# Substitutions in a minibinder against a bacterial histidine kinase domain protein

The target was a bacterial signal transduction histidine kinase dimerisation/phosphoacceptor domain-containing protein.

Target sequence: MPDGGHQLPPALQQDLRSLLHDVRGSVGIVSSTLELLLQEDMHPVAARYLQIVQRQMYRVLMESELFGAYLHFRPEMFESEPSMALSVFTEVQDLIGTNLEVRLPEGTPSPVVRLSPYLLKLIYLAILIPPSGLDPQFPLTFHREGDRWHFAFPWGTSHVMLSKFHWARCILESFDSDLQMEPGRLILSCPAINTSHS

Starting binder sequence: MDFFSDDDFLSDFVDFVLSISDVLVDTLFSSVSGEESKRLAKEFKSLRKELKEAREKGDLERAYELAKEILRVIIKFFSLILS

The two are predicted to dock like this:
């Protein structure tokens, strides 16, 4: 984990920060334009191609933001706050056009977690956009253990830890959270928020 | 010699650029039209090849400079297709 023991020269660090900012800006505009275009009537083949391009742009944005966060760029964007974890998940799935089933047992309160919704969005994008190990035949499940929520994403047989998940795990450590590979599952663990006030 | 975090940073940056360059090489740059778009696509593919070679040789400083150039080409490409 980069902990800042040996910092890059300030000019080099600023150059990289500027490049990552420009990538985010340029790709963000393309992504927003694609969102608007996909709201229009168009030939189904064209719509499919634009959806593929849109997901690729979200991959670039997600990896750029995870890498920047991994190097402690823009740390204020990742400060912990209460997040409705499944609402954020639904938002991300709507954004990129995926529909992984979420299995919510009856009587289970919707998870509220102490983790930046921005970071949650990046983690969800990393999981949902290939390359990943996600096995969409099976649902996202979750359970609470004490003061932690555990979200189990169905995972295939490949267990190679992609760089984006290494970056994400390092970032999550700063927020009392973890991303752990298990047989058949990728587990996101994060602090639960108590909601018992009235 | 014990500047392990600096070498890790440069290596991580190169890995990042290679990862996002894989996104662009086969789909986005293969559907370009216009002279400038084709020139940028050719430059991108050449830089990507050089980056992989530099990484393989362990020439991390050269790999880092090539990775920065790839990002600049990517930024130019998106600016071009948006205009």
């Amino acid at each position: 984990m980069p902990d800042g023991g040996h910092q890059l020269p300030p000019a080099l660090q600023q150059d990289l920060r500027s490049l990552l900012h420009d990538v985010r800006g340029s790709v963000g505009i393309v992504s927003s334009t694609l969102e608007l275009l996909l709201q229009e009537d168009m030939h189904p083949v064209a719509a499919r191609y634009l959806q593929i391009v849109q997901r690729q742009m979200y991959r670039v944005l997600m990896e750029s933001e995870l890498f920047g966060a991994y190097l402690h760029f823009r740390p204020e964007m990742f400060e912990s706050e209460p997040s409705m974890a499944l609402s954020v998940f639904t938002e991300v799935q709507d954004l990129i056009g995926t529909n992984l089933e979420v299995r919510l047992p009856e009587g289970t309160p919707s998870p509220v977690v102490r983790l930046s919704p921005y970071l949650l969005k990046l983690i969800y994008l990393a999981i949902l956009i290939p390359p990943s190990g996600l096995d969409p035949q099976f649902p996202l499940t979750f359970h609470r253990e004490g003061d932690r929520w555990h979200f189990a994403f169905p995972w295939g047989t490949s267990h190679v830890m992609l760089s984006k998940f290494h970056w994400a795990r390092c970032i999550l450590e700063s927020f009392d959270s973890d991303l752990q590979m298990e047989p058949g599952r990728l587990i996101l663990s994060c602090p639960a928020i108590n909601t018992s006030h009235s | 010699m014990d500047f392990f975090s600096d070498d890790d940073f440069l290596s991580d940056f190169v890995d990042f650029v290679l990862s996002i360059s894989d996104v662009l090489v086969d789909t986005l740059f293969s559907s370009v039209s216009g002279e400038e778009s084709k020139r940028l696509a050719k430059e991108f593919k050449s830089l990507r090849k050089e980056l992989k070679e530099a990484r393989e040789k362990g020439d991390l400083e050269r790999a880092y400079e090539l990775a920065k150039e790839i990002l600049r080409v990517i930024i130019k490409f998106f600016s071009l297709i948006l205009s």

All structures and outcomes described here were predicted computationally, and binding was never measured.

## Round 1: F13->G

The substitution F13->G, in the binder's first helix, ranked worse than the starting design. F13 had rested against target L16 and F67, and with glycine the binder could not be placed reliably. Glycine removes the ring and also favors helices poorly, so either effect may have contributed.

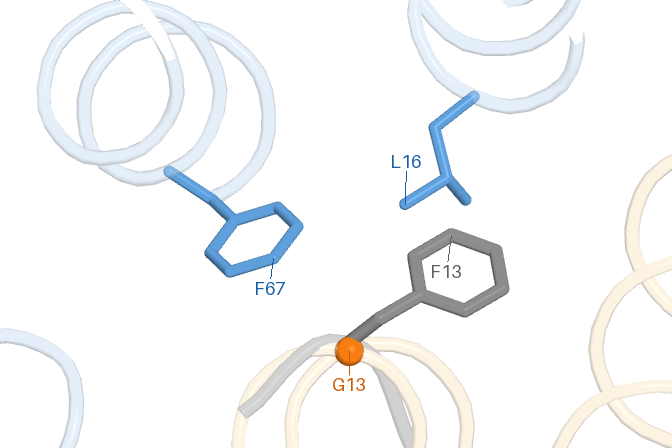
F13->G beside target L16 and F67, with the old side chain in gray, the new one in orange and target residues in blue. These views use one predicted model apiece and draw its polar contacts as dashes; only those that persist from model to model count as bonds in the text.

## Round 2: D6->Q and D12->N

Together, D6->Q and D12->N left the ranking about the same. Binder D6 had grazed target Q7 and L8, whereas Q6 found no consistent partner. Binder N12 kept the hydrogen bond to target Y70, added one to W167 and lost the packing against F67. Neither negative charge seemed essential in this pose, and the starting design remained the current lead.

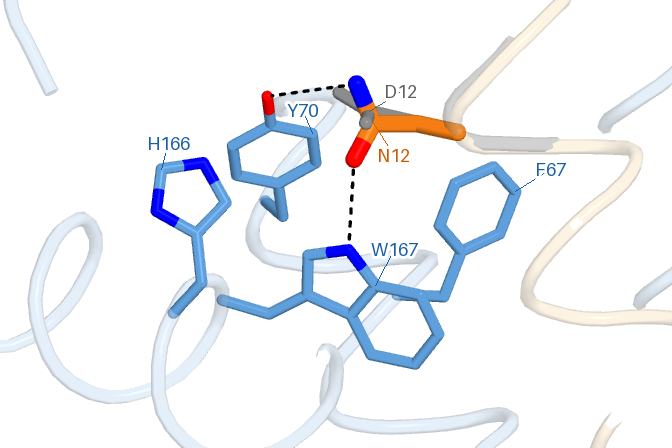
D12->N with target F67, Y70, H166 and W167.

## Round 3: M1->N and D8->E

With M1->N and D8->E, the binder was predicted to bind more tightly. Its first residue made no lasting target contact in either form. Binder D8 had made none either, while the longer E8 just reached target Y70 and H166. Such light contact hardly explained the gain, and neither substitution was tested alone. Both were carried forward in the current lead.

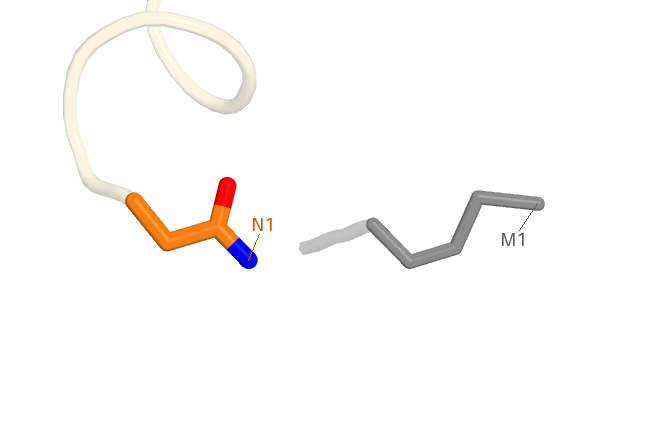
M1->N, with the old binder overlaid on the new pose and no target residue near enough to draw.

## Round 4: L28->I

L28->I ranked level with the current lead and was not kept. Binder L28 had touched target M57; isoleucine held that contact and reached V53, while binder T27 settled against target Q56. The extra packing at this end of the first helix brought no predicted benefit.

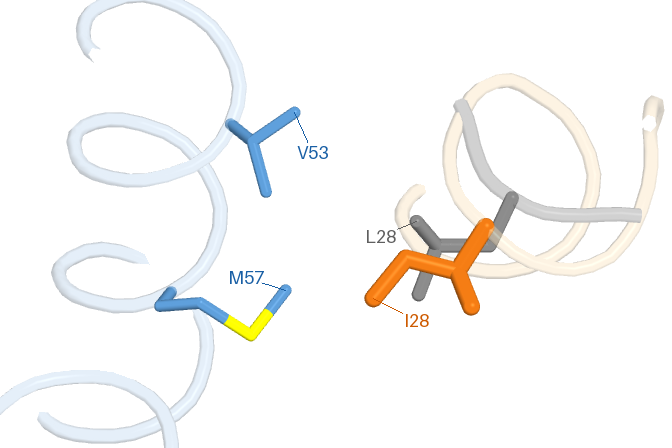
L28->I with target V53 and M57.

## Round 5: E8->M

Predicted binding was essentially unchanged by E8->M. Methionine lay against target H6, replacing glutamate's glancing contacts with target Y70 and H166. This suggested that binder position 8 did not depend on a charge. The current lead retained E8.

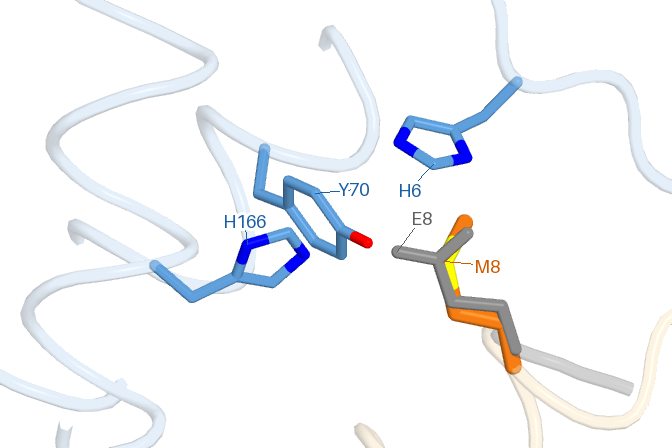
E8->M with target H6, Y70 and H166.

## Round 6: F9->D

F9->D ranked far worse. Binder F9 had sat among target L8, L16 and L71, and the aspartate variant had no reliable bound arrangement. Burying a carboxylate among leucines strips away its water without offering polar partners, which probably accounted for the loss.

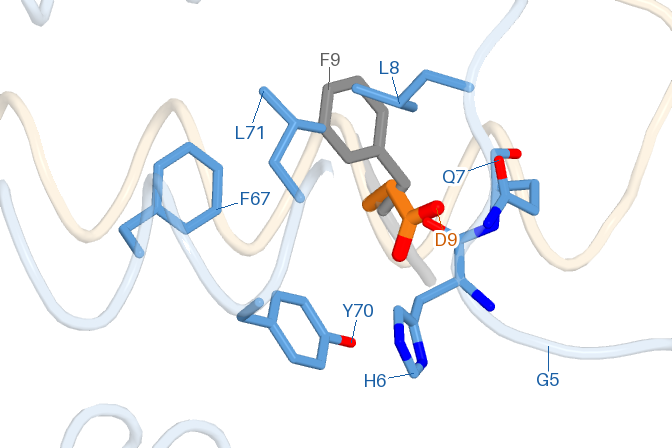
F9->D with nearby target residues, including L8, F67, Y70 and L71.

## Round 7: F16->Y

The F16->Y variant was predicted to bind far more tightly and became the current lead. In the middle of the first helix, tyrosine preserved the ring's contacts with target L20, E63, S64, F67 and W167 and added a hydrogen bond to S64. Elsewhere, binder T27 met target Q56, and binder L71 met target V23. The likeliest explanation was that the hydroxyl found a polar partner in a largely hydrophobic pocket without sacrificing packing.

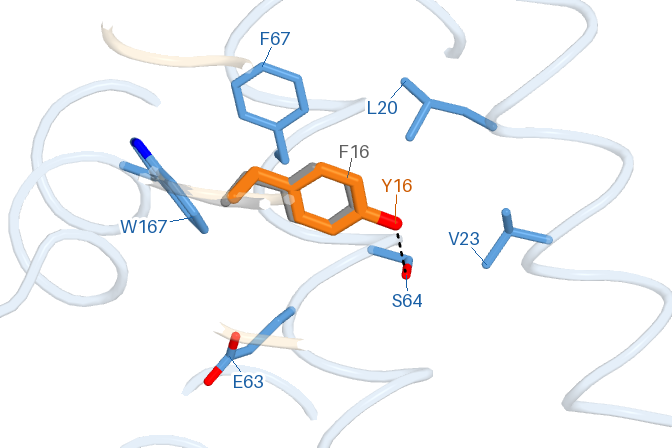
F16->Y among target L20, V23, E63, S64, F67 and W167.

## Round 8: S19->D

S19->D made little difference to the ranking and was not adopted. Binder S19 had hydrogen-bonded to target R59 and E63. Aspartate instead put a negative charge near that of E63, and binder L71 lost touch with target V23. These changes looked unfavorable, so the contacts did not explain the tolerance.

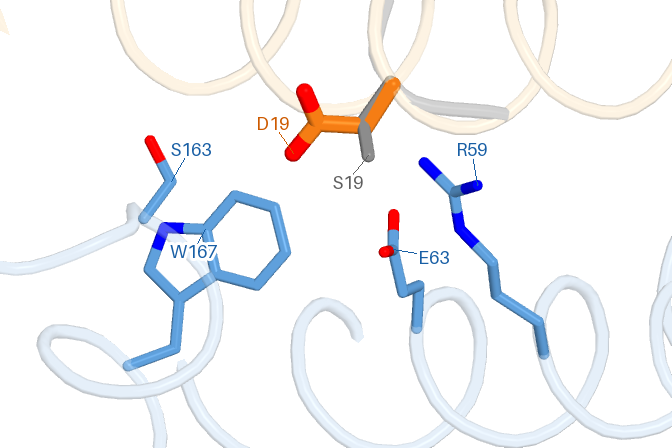
S19->D with target R59, E63, S163 and W167.

## Round 9: I20->Y

After I20->Y, the design ranked far below the current lead. Binder I20 had leaned on target V60, but with tyrosine no dependable complex emerged. The large ring probably did not fit where the binder and target helices met.

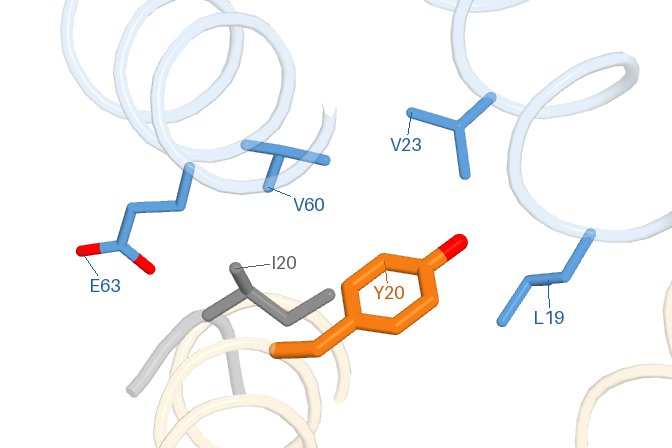
I20->Y with target L19, V23, V60 and E63.

## Round 10: I20->V

I20->V ranked on a par with the current lead. Valine still reached target V60, although binder S19 lost its hydrogen bond to target R59. Taken with round 9, this suggested room for a compact, branched hydrophobic residue but not for much added bulk. I20 stayed.

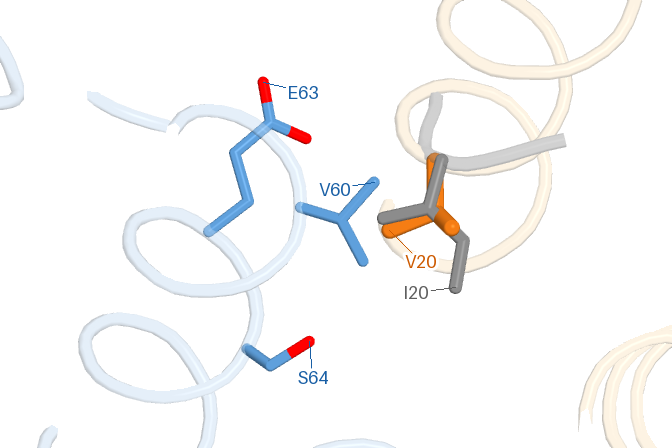
I20->V with target V60, E63 and S64.

## Round 11: Y16->F and I20->V

Combining Y16->F with I20->V gave a design predicted to bind far more weakly. Binder F16 kept the ring's packing but lacked the hydrogen bond to target S64. Binder V20 still touched target V60, while binder L71 parted from target V23. Because I20->V alone had been neutral, the result pointed to the missing hydroxyl, in agreement with round 7.

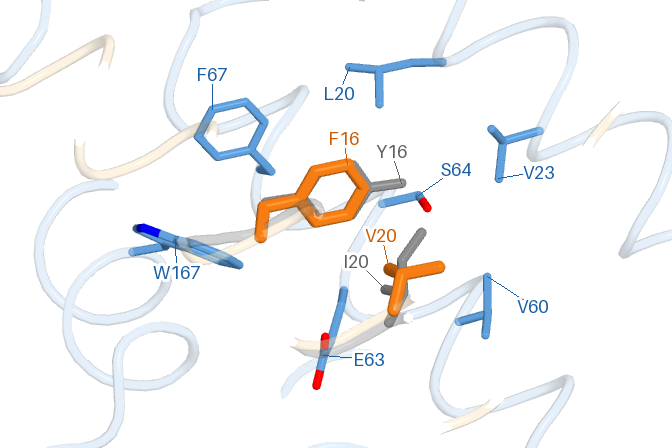
Y16->F and I20->V with target residues including L20, V23, V60, S64 and F67.

## Round 12: Y16->F and I75->A

The pair Y16->F and I75->A ranked far worse. The bond to target S64 disappeared again, and the ring touched target L16 in place of L20. In the binder's third helix, I75 had covered target D22 and V23, whereas alanine only brushed D22.

Binder K68 also lost its salt bridge to target D15 and its contact with L19, and binder Y64 left target L16, though binder L82 gained target S26. Since losing the tyrosine could account for a large drop, the cost of I75->A itself remained unknown.

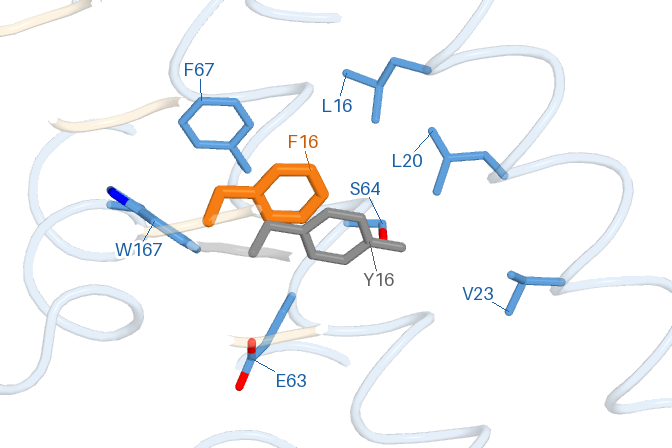
Y16->F with target residues including L16, L20, S64 and F67.

## Round 13: D6->S

The ranking held steady with D6->S, which was not carried forward. Near the start of the first helix, binder D6 had no persistent target contact in the current lead, and serine only skimmed target P9 and L12. Both side chains may have been too short to engage this surface.

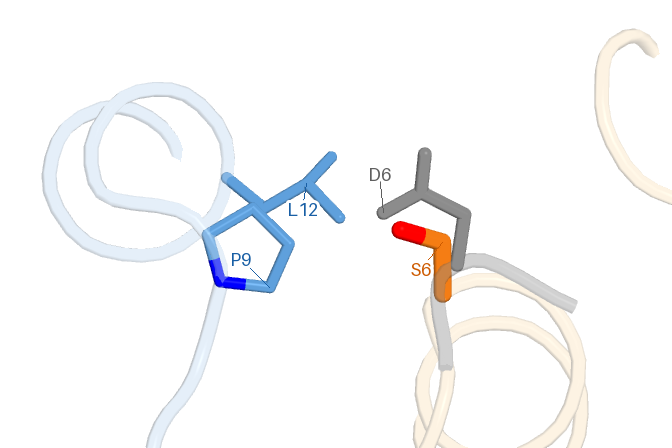
D6->S with target P9 and L12.

## Round 14: F9->I

F9->I was predicted to bind about as tightly as the current lead. Isoleucine maintained contact with target L8 but gave up L16 and L71. Set against the aspartate of round 6, this implied that hydrophobic character mattered more here than an aromatic ring. The binder kept F9.

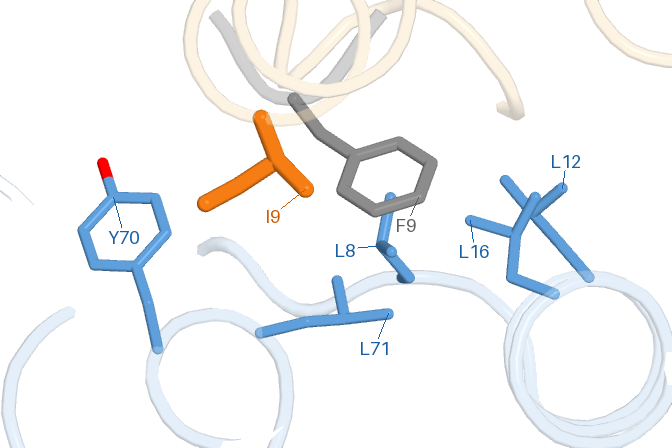
F9->I with target L8, L12, L16, Y70 and L71.

## Round 15: R72->L and F78->W

R72->L and F78->W, both in the third helix, together ranked far worse. Binder R72 had lightly touched target D15 and L19, and leucine packed against L19. Binder F78 had contacted target S26, V27, V30 and M57; tryptophan kept S26 and V27 but traded the others for V23. A poor fit of the larger ring was plausible, as was the loss of a positive charge near target D15, but the effects could not be separated.

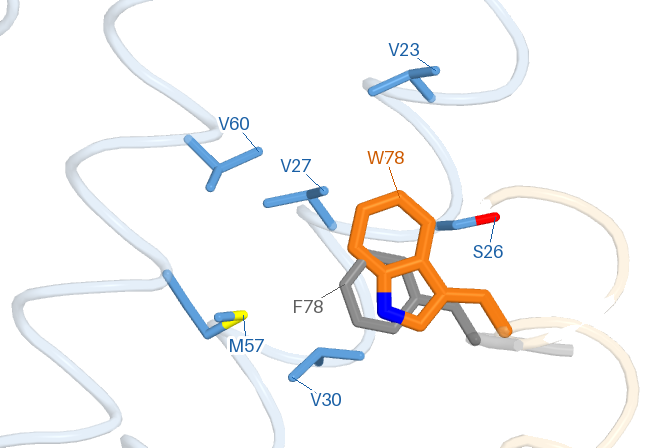
F78->W with target V23, S26, V27, V30, M57 and V60.

## Round 16: D6->E

With D6->E, the binder was predicted to bind far more tightly, and this design became the current lead. Unlike aspartate, glutamate lay against target L8, and the pose shifted. Binder F4 gained target H166 and W167, binder F9 exchanged target L16 for G4, and binder D12 let go of target Y70.

The charge was unchanged, so the extra methylene may have favored the new pose. Length alone was a doubtful explanation, however: the similarly sized glutamine had brought no gain in round 2, albeit alongside D12->N in an earlier design.

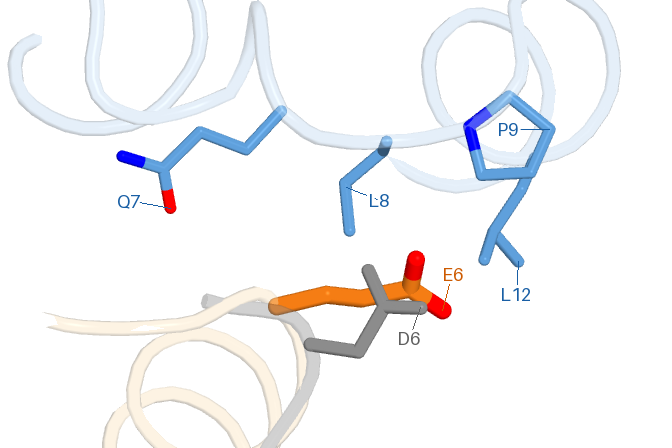
D6->E with target Q7, L8, P9 and L12, the old binder overlaid on the new pose.

## Round 17: D12->P

D12->P ranked far worse than the current lead. In the shifted pose, binder D12 had hydrogen-bonded to target S163, W167 and the backbone of K164. Proline made none of these bonds and rested on target F67 and Y70. Binder F4 also lost target H166 and W167, and binder E6 lost target L8. Lacking a backbone NH, proline may have distorted the first helix as well as removing its polar anchor.

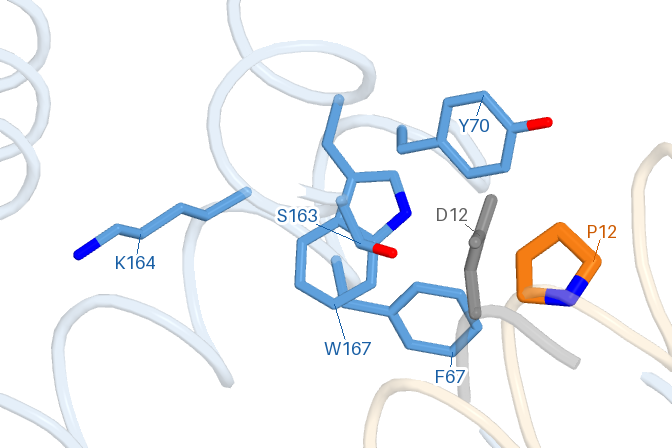
D12->P with target F67, Y70, S163, K164 and W167.

## The final design and what the target wants

The best design came from round 16. It carried M1->N, D6->E, D8->E and F16->Y, ranked far better than the start and had a confidently predicted interface.

Final binder sequence: NDFFSEDEFLSDFVDYVLSISDVLVDTLFSSVSGEESKRLAKEFKSLRKELKEAREKGDLERAYELAKEILRVIIKFFSLILS

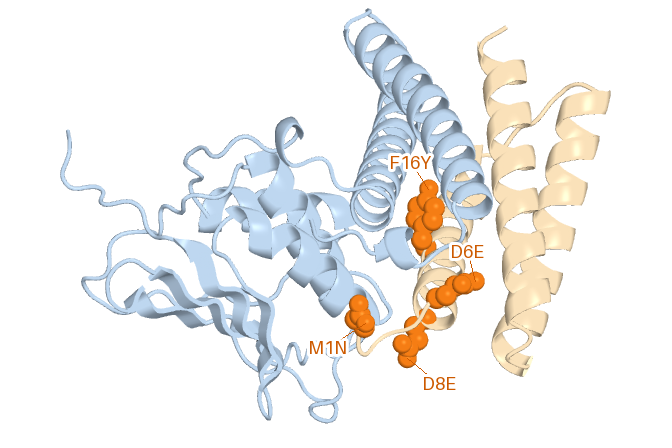
The final complex, with the target in pale blue, the binder in pale orange and side chains that differ from the start as orange spheres.

The predictions favored a hydrophobic face on the binder's first helix, supported by well-placed polar groups. Position 9 suited phenylalanine or isoleucine near target L8, binder F13 covered target L16 and F67, and position 20 suited isoleucine or valine against target V60. The clearest preferences were tyrosine at position 16, bonding to target S64, and glutamate at position 6, beside target L8. In the final pose, binder F4 and D12 engaged the target around S163 and W167.

On the third helix, binder I75, F78 and L82 lined the target stretch from D22 to V30. None was changed alone, so their individual requirements stayed uncertain.

The predictions disfavored aspartate at binder position 9, proline at 12, glycine at 13, loss of the hydroxyl at 16, tyrosine at 20, and R72->L combined with F78->W. The single substitutions tried at positions 8, 19 and 28 were tolerated, but offered no predicted gain.